Designing a nanobody against the thiamine biosynthesis protein ThiS

A phenylalanine just ahead of a glycine-rich tail was the most distinctive residue of the site, a large aromatic ring beside a stretch with almost no side chains. It belonged to the target, the thiamine biosynthesis protein ThiS from Eubacteriales.

Target sequence: MRVIVNGREEILAEGLPLRDFIHSKGLVPEAYVFMLNDRVLARDELDRIFLKENDRLEILRFVGGG

Starting nanobody (VHH): QVQLQESGGGLVQAGGSLRLSCAASGITDGRKIMAWYRQTPGKQRERIAIILDSGITYYVDSVKGRFTISRDDAKNTMYLQMNSLIPEDTAVYYCNLNLIGSREVYDFWGRGTQVTVSS

Predicted complex (target, then binder):
Amino acid sequence: MRVIVNGREEILAEGLPLRDFIHSKGLVPEAYVFMLNDRVLARDELDRIFLKENDRLEILRFVGGG
Amino acid sequence: QVQLQESGGGLVQAGGSLRLSCAASGITDGRKIMAWYRQTPGKQRERIAIILDSGITYYVDSVKGRFTISRDDAKNTMYLQMNSLIPEDTAVYYCNLNLIGSREVYDFWGRGTQVTVSS
């Protein structure tokens, strides 16, 4: 499936859990804000989100210098 | 109850400047993420600038170097300084606030303020 991550297309496995995607990128979730289709995600939501075709995911650094 | 009120919009000639303000009232505890969106008729709203609770900012390419987002936490007010305006910047500008909790994010919007840039 196609997902736009920080403005760039990525081809991902169908129904990929967001948590698995975050782990695959080596990200520490507490250091980032995640936005899905312009909606800011709560921390506990990350465990319940499954990526879909044409989702837009934005991963923004929450802390400086990092 | 949280309320957002935009001000500072109006008519300006190309090359000019405007400063938008967003006053927030009723904010409780929590981490704040504030943003400016804009919308032209028939198109989806576009987030153009965002300021995180830490003070880190992000911009879309079309406004980088021309627009500056800032905030005054003591006044619960966010600003957008808009310089070197072009007709393509004509839109309704919306203030957006997200209050982030562990289980929920509370999302609030202002009513919008019109910015019109004439050539």

Each step made one or two substitutions in the best design so far, all within the nanobody's three binding loops, CDR1, CDR2 and CDR3. Residues were numbered sequentially along each chain, without an antibody numbering scheme. All structures and all gains or losses in binding were computed, and none was checked by experiment.

Step 1. S102R, in CDR3, was predicted to be harmless but no help. It exchanged a small hydroxyl side chain for a long, positively charged one. Neither the starting nanobody nor the variant could be placed reliably on the target, so there were no contacts to compare, and the starting design was kept.

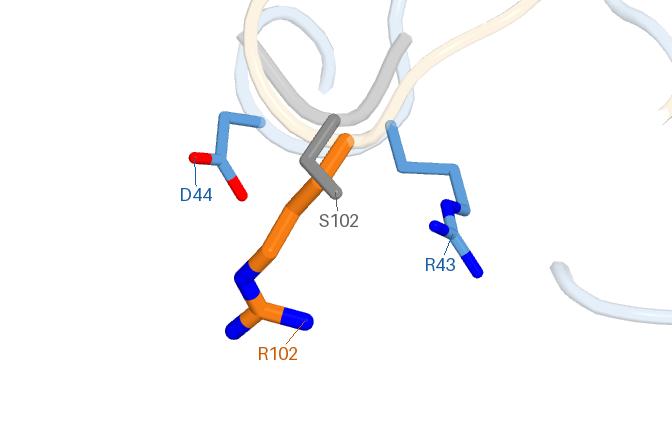
S102R with target Arg43 and Asp44; in the close-ups the old side chain is gray, the new one orange and the target's residues blue. Only one of the repeated predictions is pictured each time, with dashes for its possible hydrogen bonds; a bond that most other predictions lack is treated as absent in the text.

Step 2. R31A, in CDR1, left predicted binding about where it was. Trimming arginine to a methyl group removed both bulk and charge, but the nanobody's position on the target remained uncertain, and the substitution was dropped.

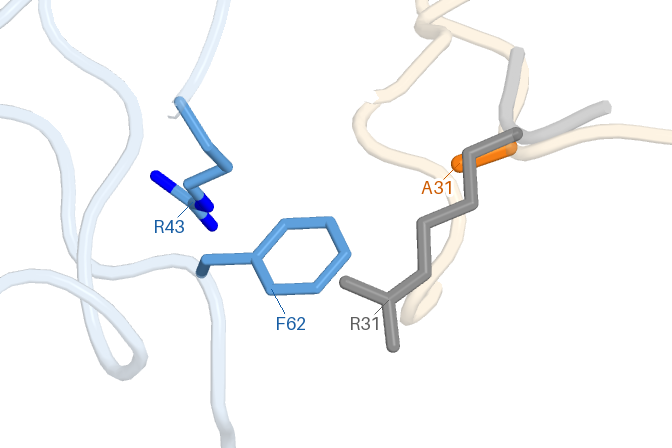
R31A with target Arg43 and Phe62.

Step 3. With R103K in CDR3, the nanobody performed much like the starting design in silico. Lysine kept the positive charge on a smaller end group. No dependable binding mode emerged, and the arginine stayed.

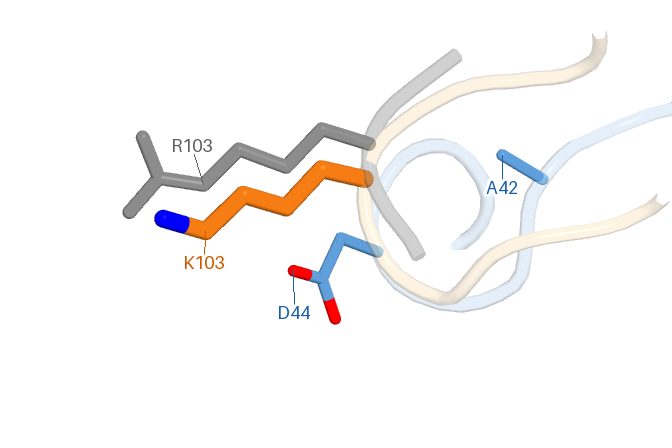
R103K with target Ala42 and Asp44.

Step 4. Y58W in CDR2 and V105I in CDR3 were together predicted to weaken binding. Both enlarged a side chain while keeping its general character. With no trustworthy complex before or after, contacts could not explain the loss, and both were discarded.

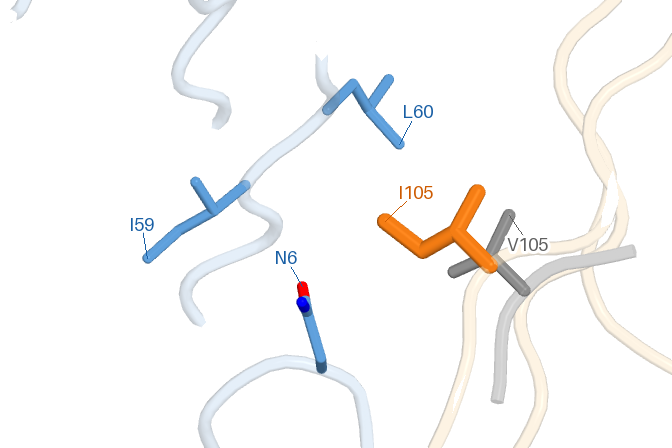
V105I with target Asn6, Ile59 and Leu60, the old binder laid onto the new pose.

Step 5. I33L in CDR1, paired with Y58N in CDR2, made no appreciable difference to predicted binding. One moved the branch point of a hydrophobic side chain, and the other replaced a ring with a small amide. The binding mode was still unresolved, so this said little about either position's role in a formed interface. The starting design remained the best so far.

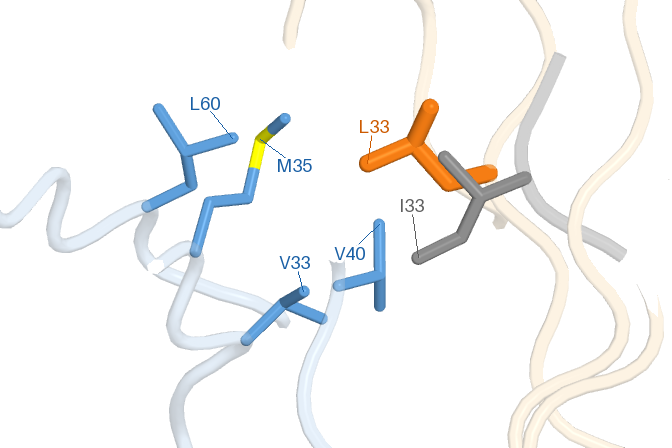
I33L with target Val33, Met35, Val40 and Leu60.

Step 6. I100L and V105T, both in CDR3, were predicted to strengthen binding and were carried forward. The nanobody now had a definite modelled position. Its Leu100 rested against target Val40, while its Thr105 touched target Val40 and Ala42 and hydrogen-bonded to the Val40 backbone. Threonine has nearly the shape of valine but carries a hydroxyl, which plausibly suited a loop offering both small hydrophobic side chains and accessible backbone. Because the substitutions came together, neither could take the credit alone.

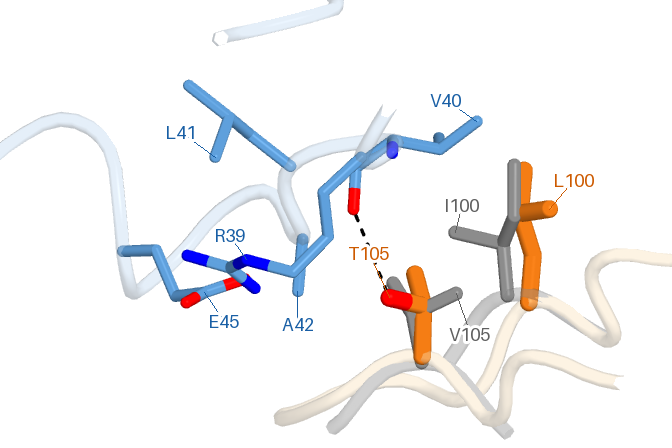
V105T and I100L with target Arg39, Val40, Leu41, Ala42 and Glu45.

Step 7. R31I, in CDR1, underperformed the new best design in silico and was set aside. The binder's Arg31 had only grazed target Phe62, yet with isoleucine there the complex could no longer be modelled with confidence. So slight a contact did not account for the loss.

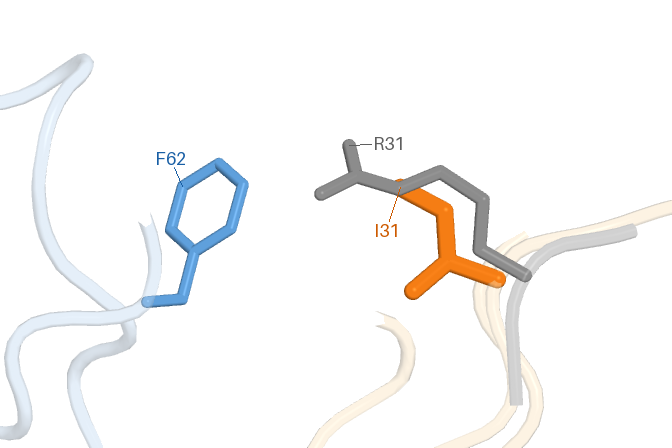
R31I with target Phe62, the variant laid onto the earlier design's pose.

Step 8. The nanobody carrying Y58S in CDR2 was predicted to bind worse. Its Tyr58 had lain against target Leu60 and hydrogen-bonded to the backbone of target Arg61, whereas the serine variant had no reliable placement. Serine retains a hydroxyl but lacks the ring's surface and reach, and probably could not engage this strand in the same way. Tyrosine was kept.

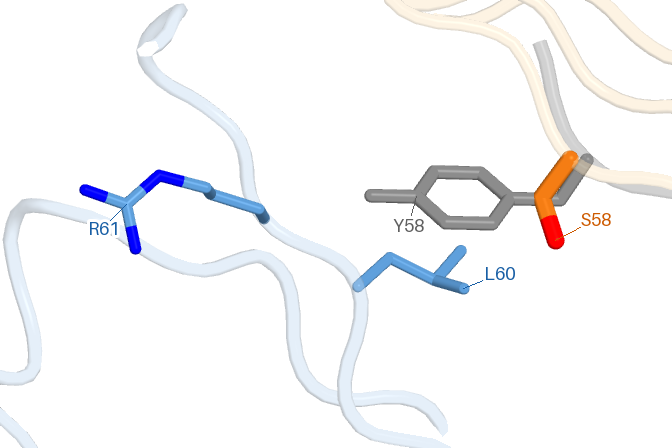
Y58S with target Leu60 and Arg61.

Step 9. S54V, in CDR2, was predicted to be harmless, with no gain, and was not adopted. The binder's Ser54 had touched target Phe62 and hydrogen-bonded to its backbone. Valine kept the contact without the bond, and elsewhere the binder's Arg31 came near the similarly charged target Arg43. The even outcome suggested that this hydrogen bond was not essential.

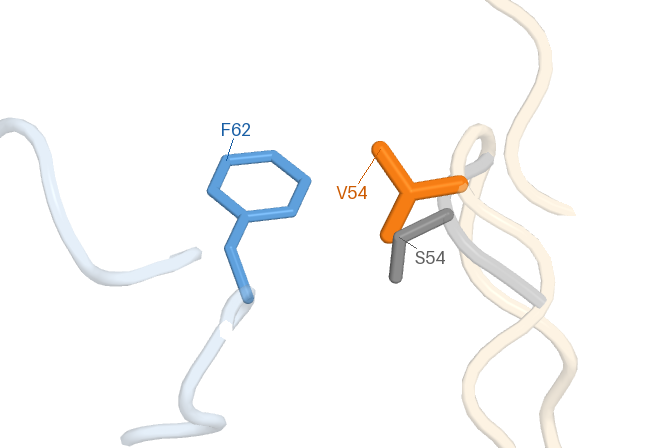
S54V with target Phe62.

Step 10. Two CDR2 substitutions, I50K and Y58W, were predicted to be very harmful and were rejected. The binder's Ile50 had covered target Met35 and Leu60, and its Tyr58 had engaged Leu60 and the Arg61 backbone of the target. The variant lost its defined binding mode. Burying a lysine's charge against hydrophobic strand residues would be costly, and tryptophan lacks tyrosine's hydroxyl, so either change or both could have been responsible.

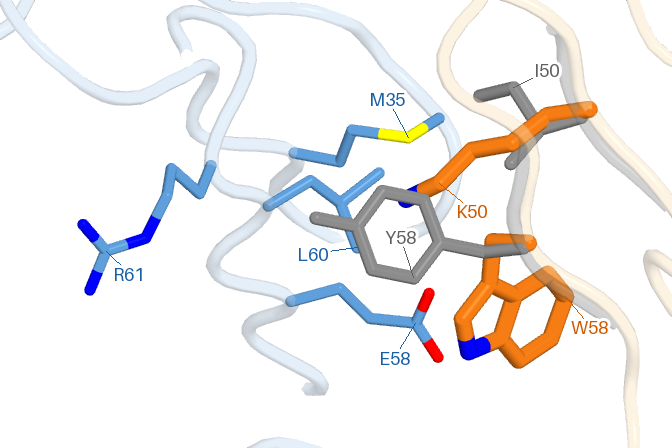
I50K and Y58W with target Met35, Glu58, Leu60 and Arg61, the variant laid onto the earlier design's pose.

Step 11. I56A in CDR2 with S102R in CDR3 outperformed the best design so far in silico, and both were kept. The binder's Ser102 had hardly reached target Asp44, but Arg102 lay against it and made backbone-to-backbone hydrogen bonds with target Arg43 and Asp44. Its Ala56 gave up isoleucine's contact with target Val63 and only brushed target Arg61, Phe62 and Gly64. Elsewhere, framework Arg47 gained a salt bridge to target Asp38, and binder Arg31 drew close to target Arg43. Binder Tyr37, Ile50 and Leu100 lost contacts with target Asp38, Met35 and Val40, respectively. The new polar contacts may have outweighed these losses, although S102R alone had done nothing for the starting design and the two substitutions were not separated here.

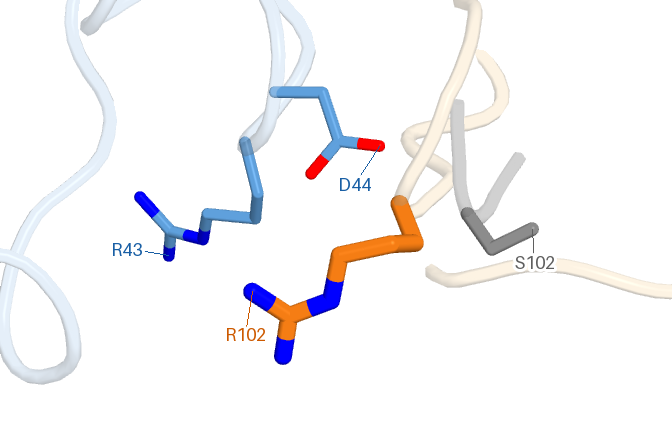
S102R with target Arg43 and Asp44.

Step 12. T105Y, in CDR3, was predicted to weaken binding greatly. The binder's Thr105 had fitted against target Val40 and Ala42 while hydrogen-bonding to the Val40 backbone, and with tyrosine no convincing complex formed. Tyrosine holds its hydroxyl much farther from the main chain, and its ring was probably too large for such a close approach. Threonine stayed.

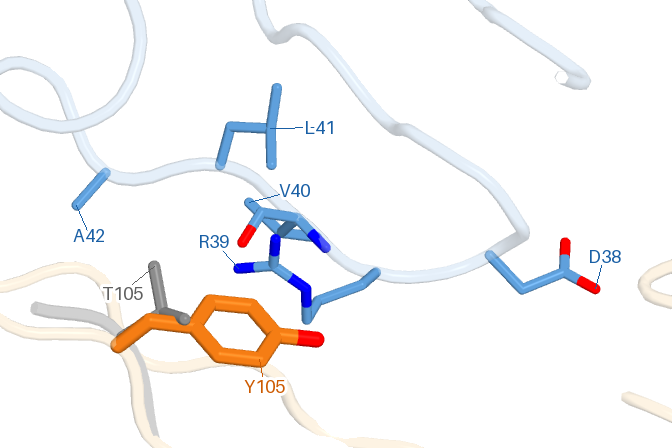
T105Y with target Asp38, Arg39, Val40, Leu41 and Ala42, the variant laid onto the earlier design's pose.

Step 13. With L52W and Y59T in CDR2, the nanobody was predicted to bind far worse, and neither was retained. Its Leu52 had nestled among target Val33, Leu60 and Phe62, whereas its Tyr59 had only skimmed target Gly66. The variant could not be placed with confidence. Crowding of the hydrophobic patch by tryptophan seemed the likelier cause, though the pairing left this unproven.

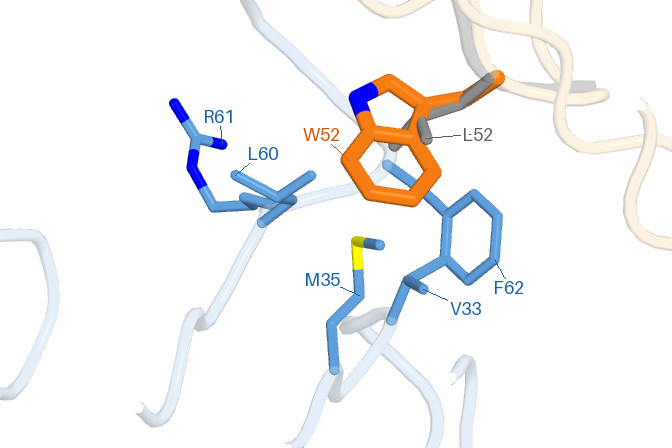
L52W with target Val33, Met35, Leu60, Arg61 and Phe62, the variant laid onto the earlier design's pose.

Step 14. Y58L in CDR2 and R102K in CDR3 underperformed in silico and were dropped. The binder's Tyr58 had contacted target Leu60 and Gly65 and bonded to the Arg61 backbone, while its Arg102 had held the helical Arg43 and Asp44 of the target. The variant's placement was uncertain. Lysine preserves charge and can make the same backbone bonds, so suspicion fell more on the loss of tyrosine, consistent with step 8.

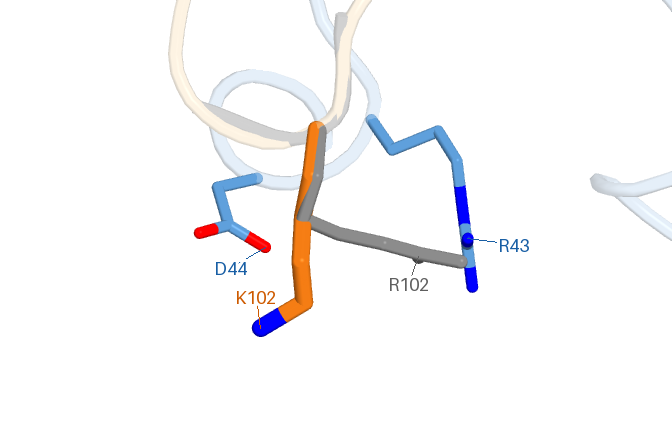
R102K with target Arg43 and Asp44.

Step 15. S54G, in CDR2, was predicted to be helpful and joined the best design so far. Glycine gave up serine's contact and hydrogen bond with target Phe62 and only lightly touched target Val63 and Gly66. The gains appeared elsewhere, as binder Ile33 met target Val40 and binder Ala56 met target Val63. Since valine had also removed the hydrogen bond but brought no benefit, glycine's small size or backbone freedom may have let the loops settle more closely.

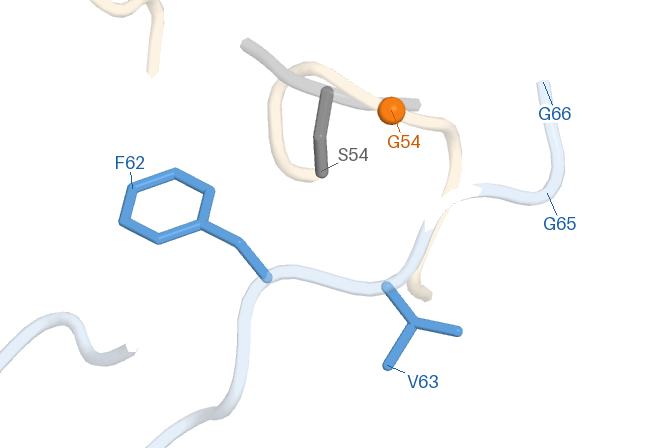
S54G with target Phe62, Val63, Gly65 and Gly66.

Step 16. R31I, tried again in CDR1, was predicted to strengthen binding and was carried forward. By now the binder's Arg31 lay against target Phe62 and near the positive charge of target Arg43. Isoleucine kept the contact with Phe62 and removed the pairing of like charges, while binder Leu100 gained a contact with target Ala42. That pairing had been absent when the same substitution underperformed in step 7, so relief of repulsion could explain why its value depended on the surrounding design.

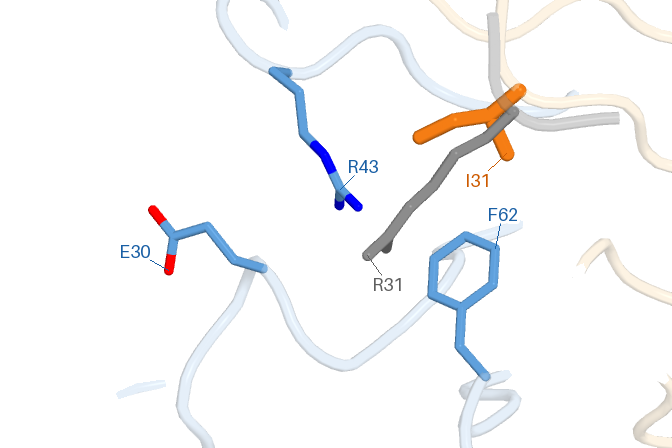
R31I with target Glu30, Arg43 and Phe62.

Step 17. A56Y in CDR2 and G101M in CDR3 underperformed by a wide margin in silico and were discarded. The binder's Ala56 had contacted target Phe62, whereas Tyr56 leaned on target Arg61. Its Gly101 had formed a backbone-to-backbone hydrogen bond with target Arg43, but Met101 made only glancing contact with target Ala42 and Arg43. Added bulk probably prevented a close approach at one or both positions.

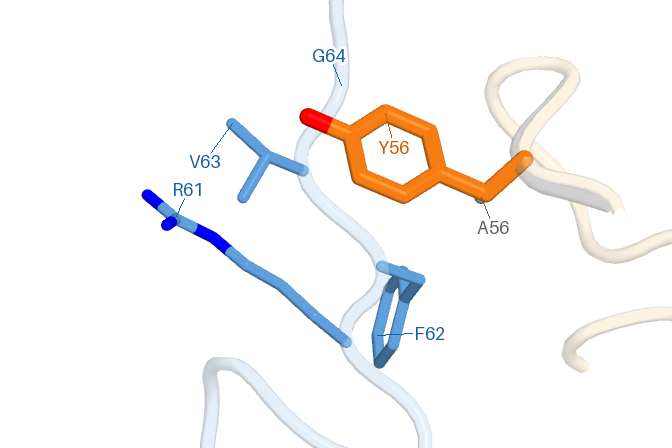
A56Y with target Arg61, Phe62, Val63 and Gly64.

Step 18. The CDR2 pair L52K and Y58L was predicted to be very harmful and was not kept. Of leucine's target partners Val33, Leu60 and Phe62, binder Lys52 retained only Phe62. Binder Leu58 touched target Leu60 and Phe62 but lacked the bond to the Arg61 backbone. The whole nanobody shifted, parting its Ile31 from target Phe62 and its Arg47 from target Met35 and Asp38. New contacts from binder Tyr37, Ile50 and Asn98 to target Asp38, Phe62 and the Val40 backbone, respectively, evidently did not compensate. As in step 10, a charge facing the hydrophobic patch came with the loss of Tyr58, so their costs could not be separated.

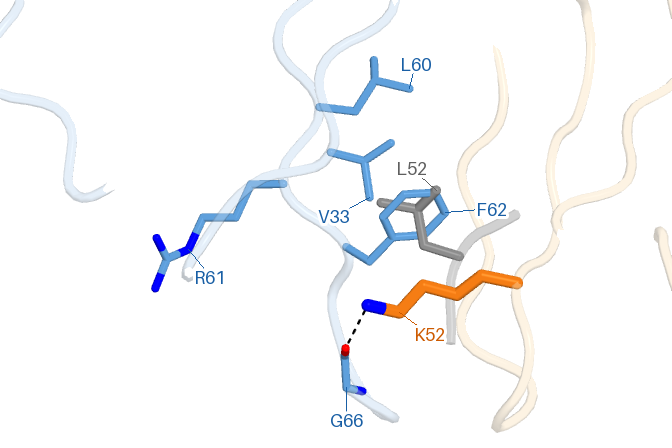
L52K with target Val33, Leu60, Arg61, Phe62 and Gly66.

Step 19. L100V and E104S, both in CDR3, gave a nanobody predicted to bind worse, and both were rejected. Its Leu100 had pressed against target Val40 and Ala42, which the shorter valine scarcely reached. Binder Ile33 also lost target Val40, and binder Gly101 lost its backbone bond to target Arg43. Position 104 only grazed target Ala42 with either side chain, so the shortened leucine was the more visible explanation, although removing glutamate's charge might also have mattered.

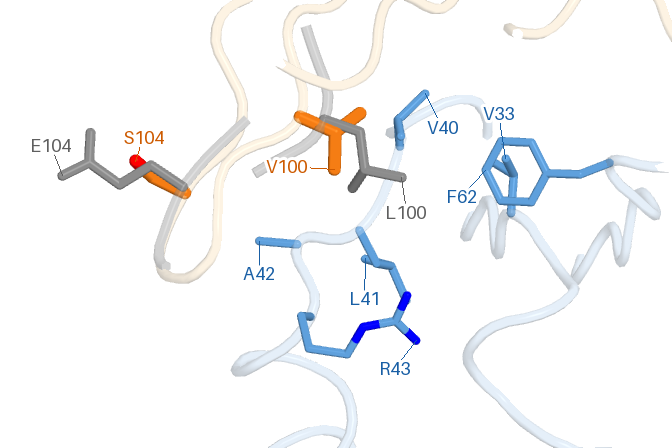
L100V and E104S with target Val33, Val40, Leu41, Ala42, Arg43 and Phe62.

The best design overall came from step 16 and carried R31I, S54G, I56A, I100L, S102R and V105T. It was predicted to bind far better than the starting nanobody, with moderate confidence in its modelled interface.

Final nanobody: QVQLQESGGGLVQAGGSLRLSCAASGITDGIKIMAWYRQTPGKQRERIAIILDGGATYYVDSVKGRFTISRDDAKNTMYLQMNSLIPEDTAVYYCNLNLLGRRETYDFWGRGTQVTVSS

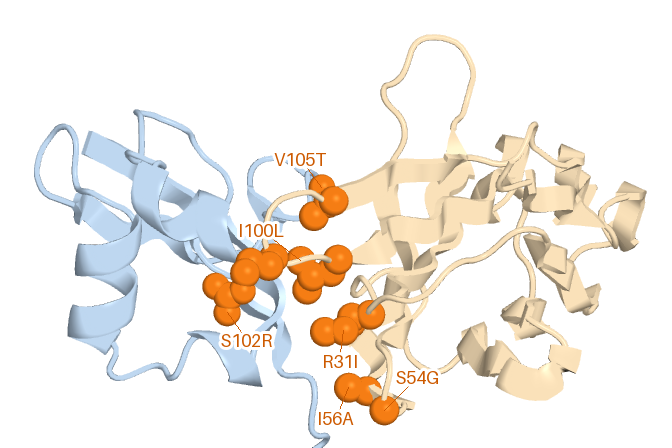
The whole final complex, with the target pale blue, the binder pale orange and the side chains that differ from the start as orange spheres.

The predictions favored a binder that covered the target's hydrophobic patch of Val33, Met35, Leu60 and Phe62 with medium-sized aliphatic side chains, supplied by Ile31, Ile33, Ile50 and Leu52. Beside these, they favored tyrosine at binder position 58, which combined contact with target Leu60 and a hydrogen bond to the Arg61 backbone. Small residues suited binder positions 54 and 56, near the target's tail.

Along the target's stretch from Val40 to Asp44, the predictions favored a close fit to the backbone. On the binder this meant leucine at 100 for reach, threonine at 105 for a compact hydrogen-bonding side chain, and Gly101 and Arg102 for main-chain bonds to the helix. Charges were best placed opposite acidic partners: in the final model, binder Arg102 formed a salt bridge with target Asp44, and framework Arg47, which was never varied, did so with target Asp38 and Glu58.

Single substitutions argued against a large ring at binder position 105, serine at 58, and a positive charge at 31 once it lay near target Arg43. Paired substitutions, with less certainty about the cause, argued against lysine at 50 or 52, bulk at 52, 56 or 101, and a shorter side chain at 100. Overall, the predictions favored keeping the hydrophobic center uncharged and leaving the loops room to approach the target's backbone.